# Fitting a nanobody to a DUF6916 domain

A histidine on one of the target's strands marked this site, with the nanobody's CDR2 gathered around it. The target was a DUF6916 domain-containing protein from Acidobacteriota. Every structure and binding outcome here was computed, and nothing was measured.

Target sequence: MLDTLNYEELAAQVNTKFLVTEMADPFELELIEATERRITPSQEVFSLIFLGPKDLLLPQRMYQLAHARLGDGVLFLVPIEHSETGVKYEAAFNRLINPADFKRD

Starting nanobody: QVQLVETGGGLVQPGGSLRLSCAASGFDISKRIFGWARQVPGKGLEWVSYIFRNGDTLYQDSVKGRFTISRDNAKSTVYLQMNSLKPEDTAVYYCATREHDRRRPRTDTSWGQGTQVTVSS

In silico complex, binder last:
């Protein structure tokens, strides 16, 4: 699942295409950046930045995505910039270090 | 401290118009992304419009051509002009903003308290 992959797996796919699969006409997002990972005593924090079409808005919500190497998953996308090249979206990852409750199952 | 206060809601007949205002304080609105979202009771939140830092705007398809988001930096106010209103536009409308820093991901959105829009004959 995309939302459970580690940073290195995700960052290796910068400059590749993700498909939004829940749309009537599928369209592509390009992963253009994985931000520098920051690790605190309690969290791992980073973002993926996607570029989409300039004239089609994905409102802030969860989206079903697919990637040829990484598989499928749901990411929360937030529009953050608009320009002639398209709309940028952020998927922020805030992961607890050593999650408290369920380690194996 | 970021504060947002929405005004301008009310009851209007189908085909009518309303202009919502979002008075912002505690920050420079010219450096923020703003959006309008709406919520019908018992349903999820639906974003309808954004205005980006460079002034570009985007709209959800259901409101495109009818709604216009704008910003007046001198008055620290963001507006939503709603024309050709339909009963399905009935909702509580919220103004929202967030700061984006490419070096620090930010998922927190600052919200106003909302203003009710009711479109009914």
């Amino acid at each position: 699942m995309l939302d459970t992959l580690n940073y290195e797996e995700l960052a290796a796919q910068v400059n590749t295409k993700f498909l939004v699969t829940e749309m009537a006409d599928p369209f592509e997002l390009e992963l253009i950046e994985a931000t520098e990972r920051r690790i605190t005593p309690s969290q791992e924090v980073f973002s993926l930045i996607f570029l989409g079409p300039k004239d089609l808005l994905l409102p802030q919500r969860m989206y079903q995505l697919a990637h040829a190497r990484l598989g499928d998953g749901v990411l929360f996308l937030v529009p953050i910039e608009h320009s002639e090249t398209g709309v940028k979206y952020e998927a922020a990852f805030n992961r607890l270090i050593n999650p408290a409750d369920f380690k194996r199952d | 401290q970021v504060q947002l206060v929405e005004t301008g809601g009310g009851l209007v007949q189908p085909g009518g118009s309303l202009r919502l205002s979002c008075a912002a304080s505690g920050f420079d609105i010219s450096k923020r992304i703003f959006g309008w979202a709406r919520q019908v009771p018992g349903k999820g939140l639906e974003w309808v419009s954004y205005i980006f830092r460079n002034g570009d705007t985007l709209y959800q398809d259901s409101v495109k051509g009818r709604f216009t988001i704008s910003r007046d930096n001198a008055k620290s106010t963001v507006y939503l002009q709603m024309n050709s209103l339909k009963p399905e536009d009935t909702a509580v409308y919220y103004c929202a903003t967030r700061e984006h820093d490419r070096r620090r991901p930010r998922t927190d959105t600052s919200w106003g308290q909302g203003t009710q829009v009711t479109v009914s004959s």

With each chain numbered sequentially, rather than by an antibody scheme, that histidine was H82. Binder F52, N54, D56 and L58 surrounded it, binder W47 and Y50 met target Q60, and CDR3 reached across neighbouring strands.

## Round 1

L58M, R98K and P105A came together. In CDR2, L58 had rested on target L57 and H82, while in CDR3, R98 lay against target V78 and P105 against target V45. Predicted binding improved over the start, and all three were kept.

M58 additionally reached target D55, L56 and V87, K98 added a hydrogen bond to target Q60, and A105 added target F46 and S47. Binder T107 also gained a hydrogen bond to target E90. Methionine's flexible reach may have helped, but the credit could not be divided.

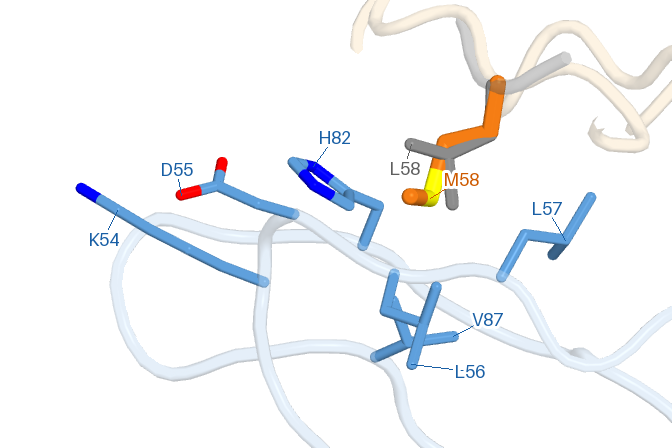
L58M is shown with the old side chain gray, the new one orange, and target residues including D55, L57 and H82 blue. In every panel, a dashed line is a polar contact in that particular model; a bond that most other predictions lack is treated as absent in the text.

## Round 2

D56F replaced a CDR2 aspartate that lay against target H82 and hydrogen-bonded to it. The computed verdict was sharply reduced binding, and D56 stayed. No reliable complex emerged. Phenylalanine cannot make that hydrogen bond, and its bulk probably suited the spot poorly.

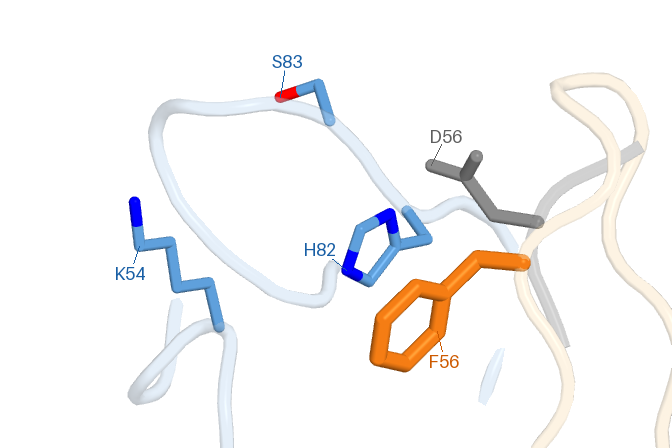
D56F is shown beside target K54, H82 and S83.

## Round 3

Next came I33L, F52Y and Y59L. I33 in CDR1 had contacted target I80; in CDR2, F52 covered target P79 through H82 and Y59 grazed target L57. Under these substitutions, predicted binding was far worse, and they were dropped.

The nanobody could not be placed with confidence. An added hydroxyl might have crowded the site of F52, though either leucine could also have been responsible.

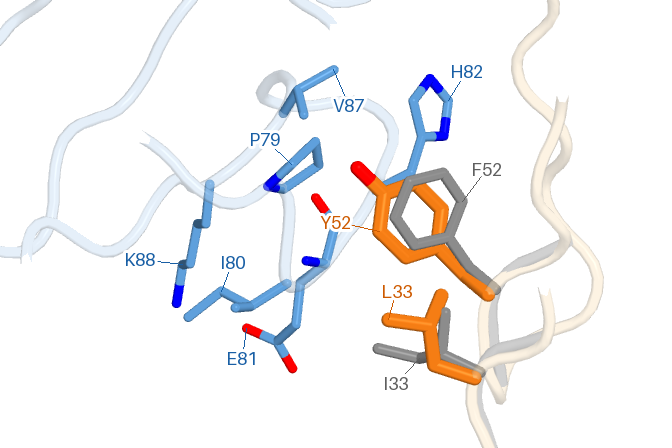
F52Y and I33L are overlaid on the earlier pose, near target P79, I80, E81 and H82.

## Round 4

F34N changed a CDR1 residue with no consistent target contact. It seemed to help predicted binding and joined the best design so far.

N34 made no consistent contact either, but binder framework residue K64 gained a hydrogen bond to the backbone of target D55. The effect was presumably indirect, and the contacts did not reveal how it arose.

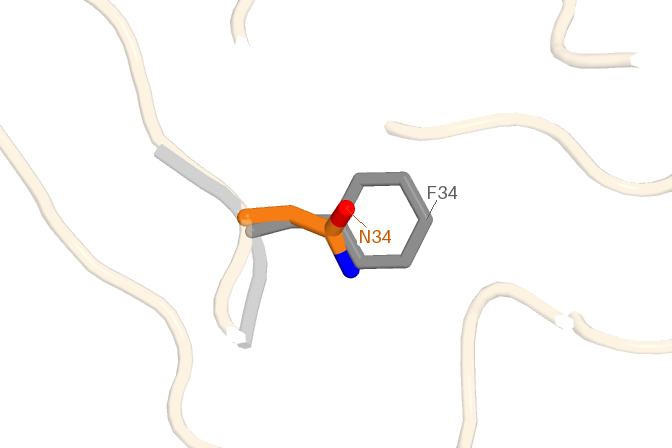
F34N is shown with no target residue near enough to draw.

## Round 5

D56Y, M58Q and A105P were combined. D56 had bonded to target H82, M58 covered target D55 through L57 and H82, and A105 sat on target F46. Modelled binding deteriorated greatly against the best design so far, and none was kept.

No dependable pose resulted. Another aromatic ring at binder position 56 may have sufficed, as in round 2, leaving the other effects unclear.

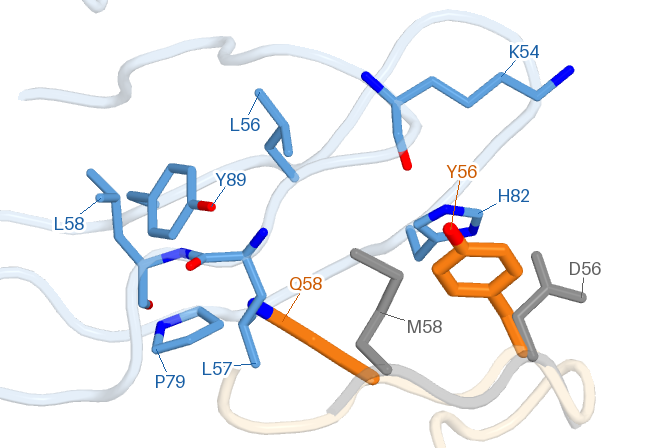
M58Q and D56Y are superimposed on the earlier pose, beside target L56, L57 and H82.

## Round 6

Y50P, N54L and R103Y followed. Y50 had lain against target L57 and P79 and bonded to the backbone of target Q60. N54 bonded to the backbone of target H82, and the backbone of R103 to target R38. The predicted verdict was much weaker binding, so the set was discarded.

The binding geometry was uncertain. Proline was a plausible culprit, since it removes tyrosine's ring and hydroxyl and can distort a strand.

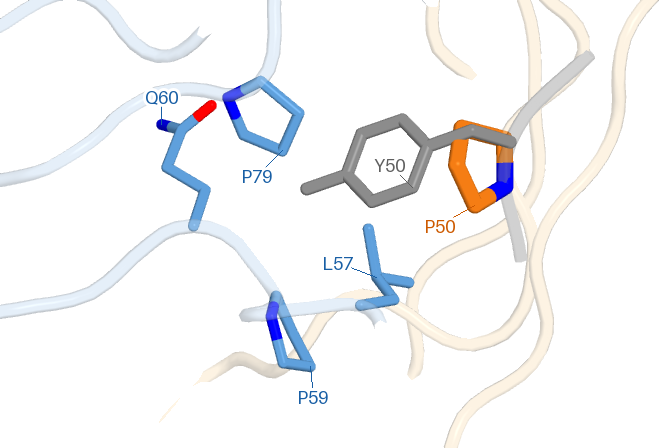
Y50P is laid onto the earlier pose, facing target L57, P59, Q60 and P79.

## Round 7

N54Y and D56L replaced hydrogen-bond partners of target H82, while H100F replaced a CDR3 histidine that touched target I80 and bonded to target E90. Under this trio, computed binding was far worse, and nothing carried forward.

There was no trustworthy pose to inspect. Exchanging these polar partners for more hydrophobic ones probably cost more than extra packing could repay.

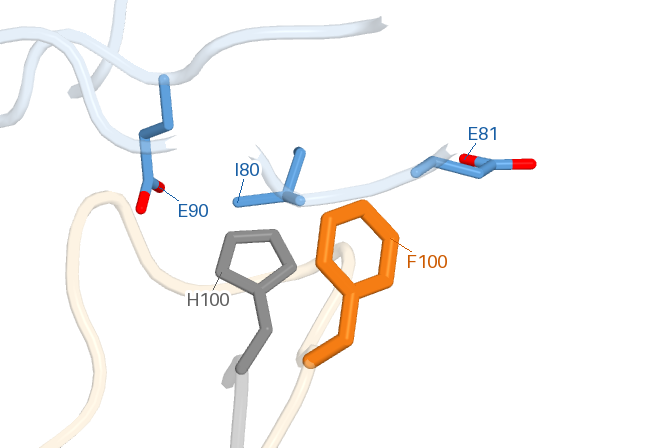
H100F is placed on the earlier pose, near target I80, E81 and E90.

## Round 8

D56F returned with M58L and R106Q. D56 and M58 had flanked target H82, and R106 in CDR3 only brushed target E90. The combination seemed to hurt predicted binding badly and was set aside.

No convincing complex formed in the models. D56F had done this alone, so the result said little about its companions.

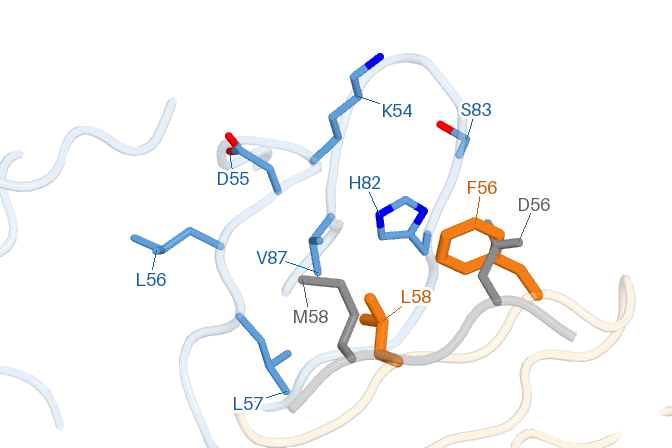
M58L and D56F appear with target K54 through L57, H82 and S83.

## Round 9

H100Y alone changed the histidine lying against target I80 and hydrogen-bonded to target E90. Predicted binding fell steeply relative to the best design so far, and H100 remained.

Placement was again unreliable. Tyrosine can donate a hydrogen bond, but its larger, rigid ring may have put the donor out of position for that glutamate.

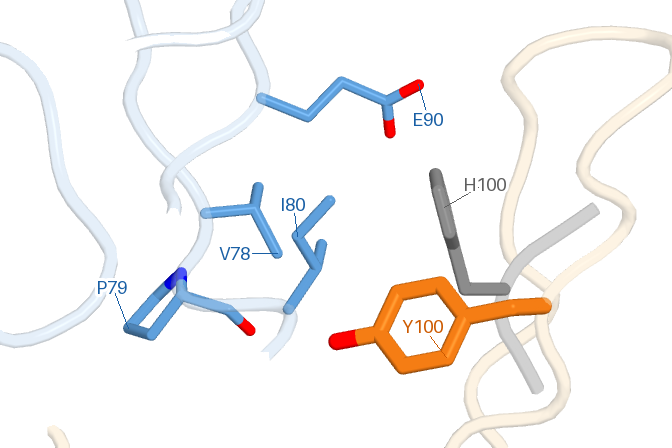
H100Y is overlaid on the earlier pose, beside target V78, P79, I80 and E90.

## Round 10

D56G and M58S shortened side chains touching target H82, and A105P restored proline where alanine had met target F46. The modelled verdict was greatly reduced binding, and all were dropped.

Without a credible pose, I could only infer lost hydrogen bonding and packing in CDR2. Added bulk at binder position 56 could not explain this loss.

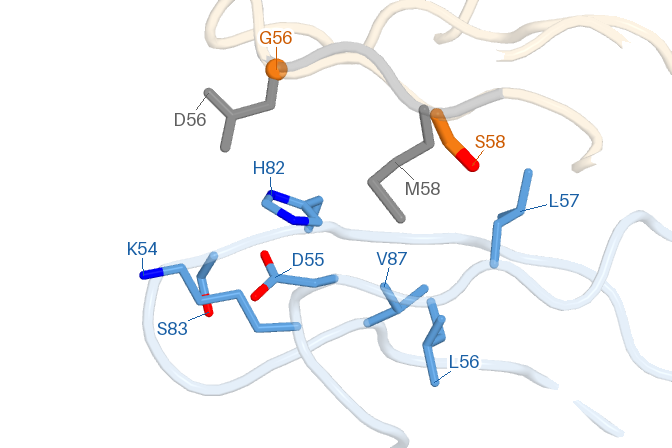
M58S and D56G are set on the earlier pose, near target D55, L57 and H82.

## Round 11

R53Y, D56N and A105S came next. R53 in CDR2 had skimmed target I80, D56 bonded to target H82, and A105 contacted target F46. With these changes, expected binding was far worse, and none survived.

The models gave no secure pose. Asparagine nearly matches aspartate in shape, so the charge may have mattered, although the accompanying substitutions prevented a clean test.

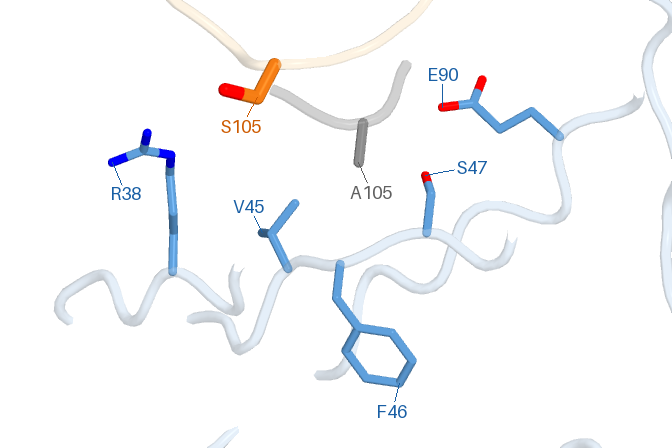
A105S is superimposed on the earlier pose, with target R38, V45, F46 and S47.

## Round 12

R103D reversed the charge of a CDR3 residue whose backbone hydrogen-bonded to target R38. It seemed not to matter for predicted binding, so arginine stayed.

D103 only grazed target R38. Relief of charge repulsion may have offset the lost bond, or the side chain simply contributed little.

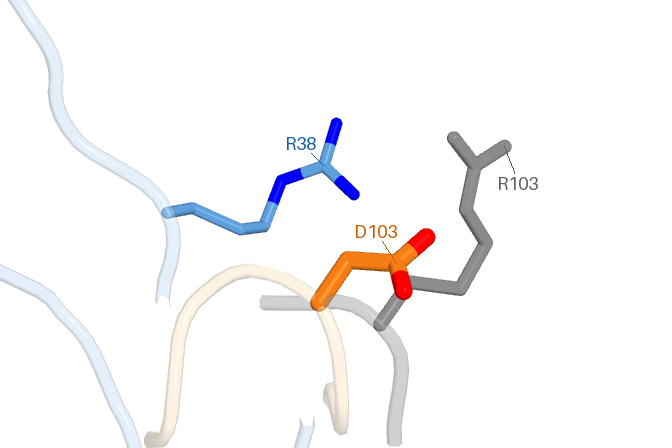
R103D is shown beside target R38.

## Round 13

I33V, N54L and K98L altered, respectively, a contact with target I80, a hydrogen bond to the backbone of target H82, and another to target Q60. Computed binding deteriorated severely, leaving the best design so far unchanged.

V33 still met target I80, but L54 lost regular contact and L98 merely brushed target Q60, V78 and P79. Binder K64 also lost its bond to target D55. These losses apparently outweighed a salt bridge gained between binder R53 and target E81 and a bond from the backbone of binder T107 to target E90.

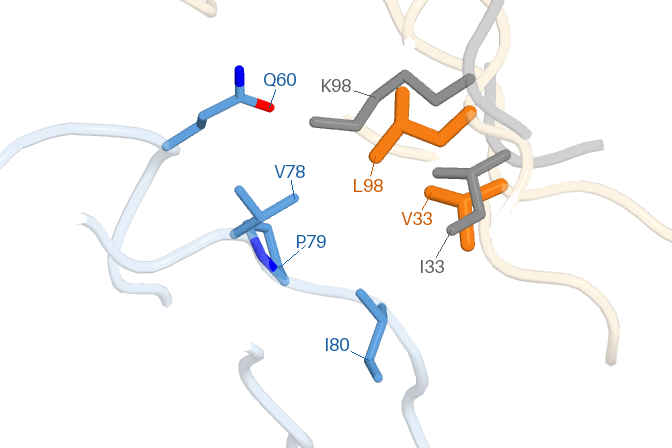
K98L and I33V appear with target Q60, V78, P79 and I80.

## Round 14

R53P, D56Y and M58L all fell in CDR2, where R53 had lightly touched target I80 and the others contacted target H82. The verdict from prediction was much poorer binding, and the set was rejected.

No pose was reliable. Losing the aspartate was again a likely cause, perhaps compounded by proline constraining the loop.

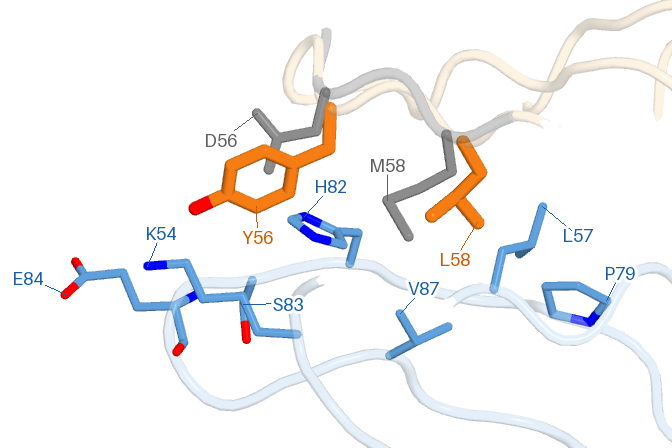
M58L and D56Y are laid over the earlier pose, near target L57, P79 and H82.

## Round 15

Y59F, K98E and H100R were tried together. Y59 had grazed target L57, K98 bonded to target Q60, and H100 lay on target I80 while bonding to target E90. Under these substitutions, predicted binding was better, and all three were adopted.

R100 kept the packing and formed a salt bridge with target E90. E98 still bonded to target Q60, whose amide can both donate and accept hydrogen bonds. F59 remained peripheral, and binder R103 settled against target R38. The salt bridge seemed the likeliest contributor, though it was not tested separately.

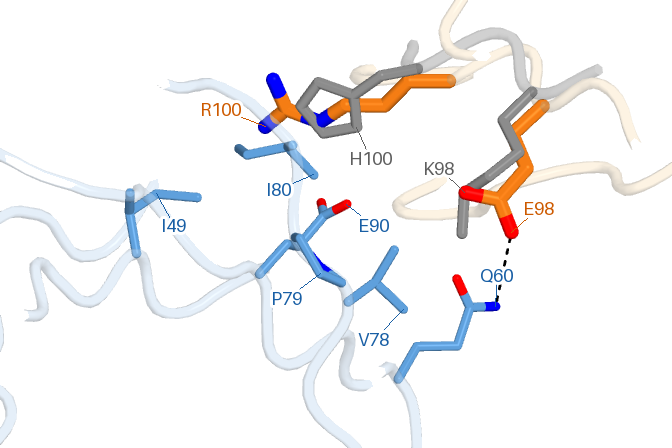
H100R and K98E are shown among target Q60, V78, I80 and E90.

## Round 16

R53K, F59Y and R103D were combined. R53 and F59 had glancing contacts with target I80 and L57, respectively, and R103 lay against the like-charged target R38. The set seemed to make little difference to predicted binding and was not retained.

K53 had no consistent contact, Y59 still grazed target L57, and D103 formed a salt bridge with target R38. Together with round 12, this suggested that charge matching there was worth little.

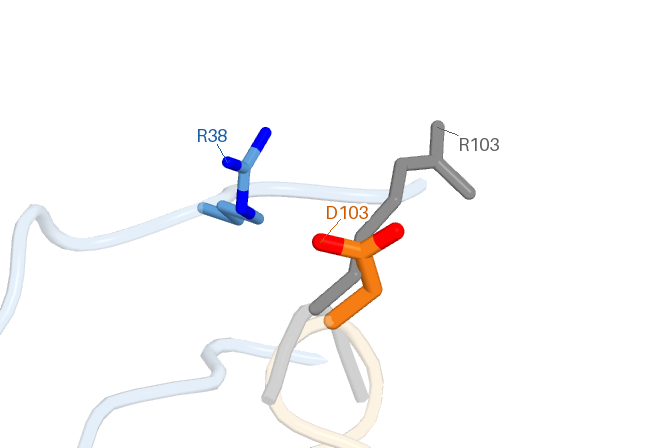
R103D is drawn with target R38.

## The best design and what the target wanted

The round 15 design was best overall, with predicted binding far better than the start and a confidently modelled interface. It carried F34N, L58M, Y59F, R98E, H100R and P105A.

Final nanobody: QVQLVETGGGLVQPGGSLRLSCAASGFDISKRINGWARQVPGKGLEWVSYIFRNGDTMFQDSVKGRFTISRDNAKSTVYLQMNSLKPEDTAVYYCATEERDRRRARTDTSWGQGTQVTVSS

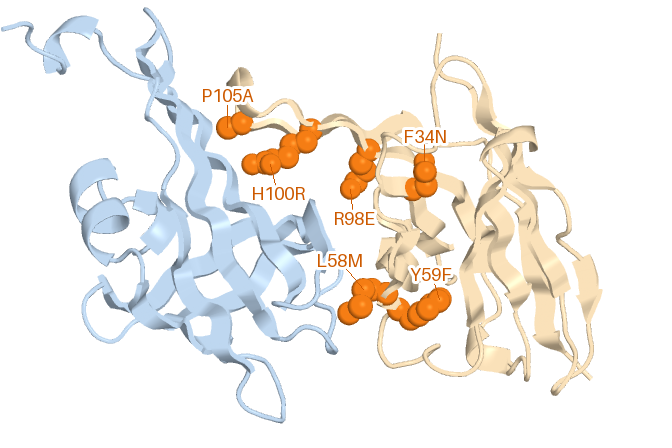
The final complex shows the target in pale blue and the binder in pale orange, with side chains changed from the start as orange spheres.

The predictions favored small polar partners for target H82, namely binder N54 and especially D56, with flexible M58 reaching the target's D55 to L57 loop. Binder I33, W47, Y50 and F52 supplied hydrophobic and aromatic packing, though none was tested alone. In CDR3, they favored a hydrogen-bonding side chain at 98 for target Q60, arginine at 100 for target E90, and alanine at 105, each gained in combination. Away from direct contact, asparagine was preferred to phenylalanine at binder position 34.

The clearest things to avoid were phenylalanine at binder position 56 and tyrosine at 100, while reversing the charge at 103 bought nothing. Every variant lacking D56 fared far worse in prediction, as did every one that traded the polar side chain at 54, 98 or 100 for leucine, phenylalanine or tyrosine.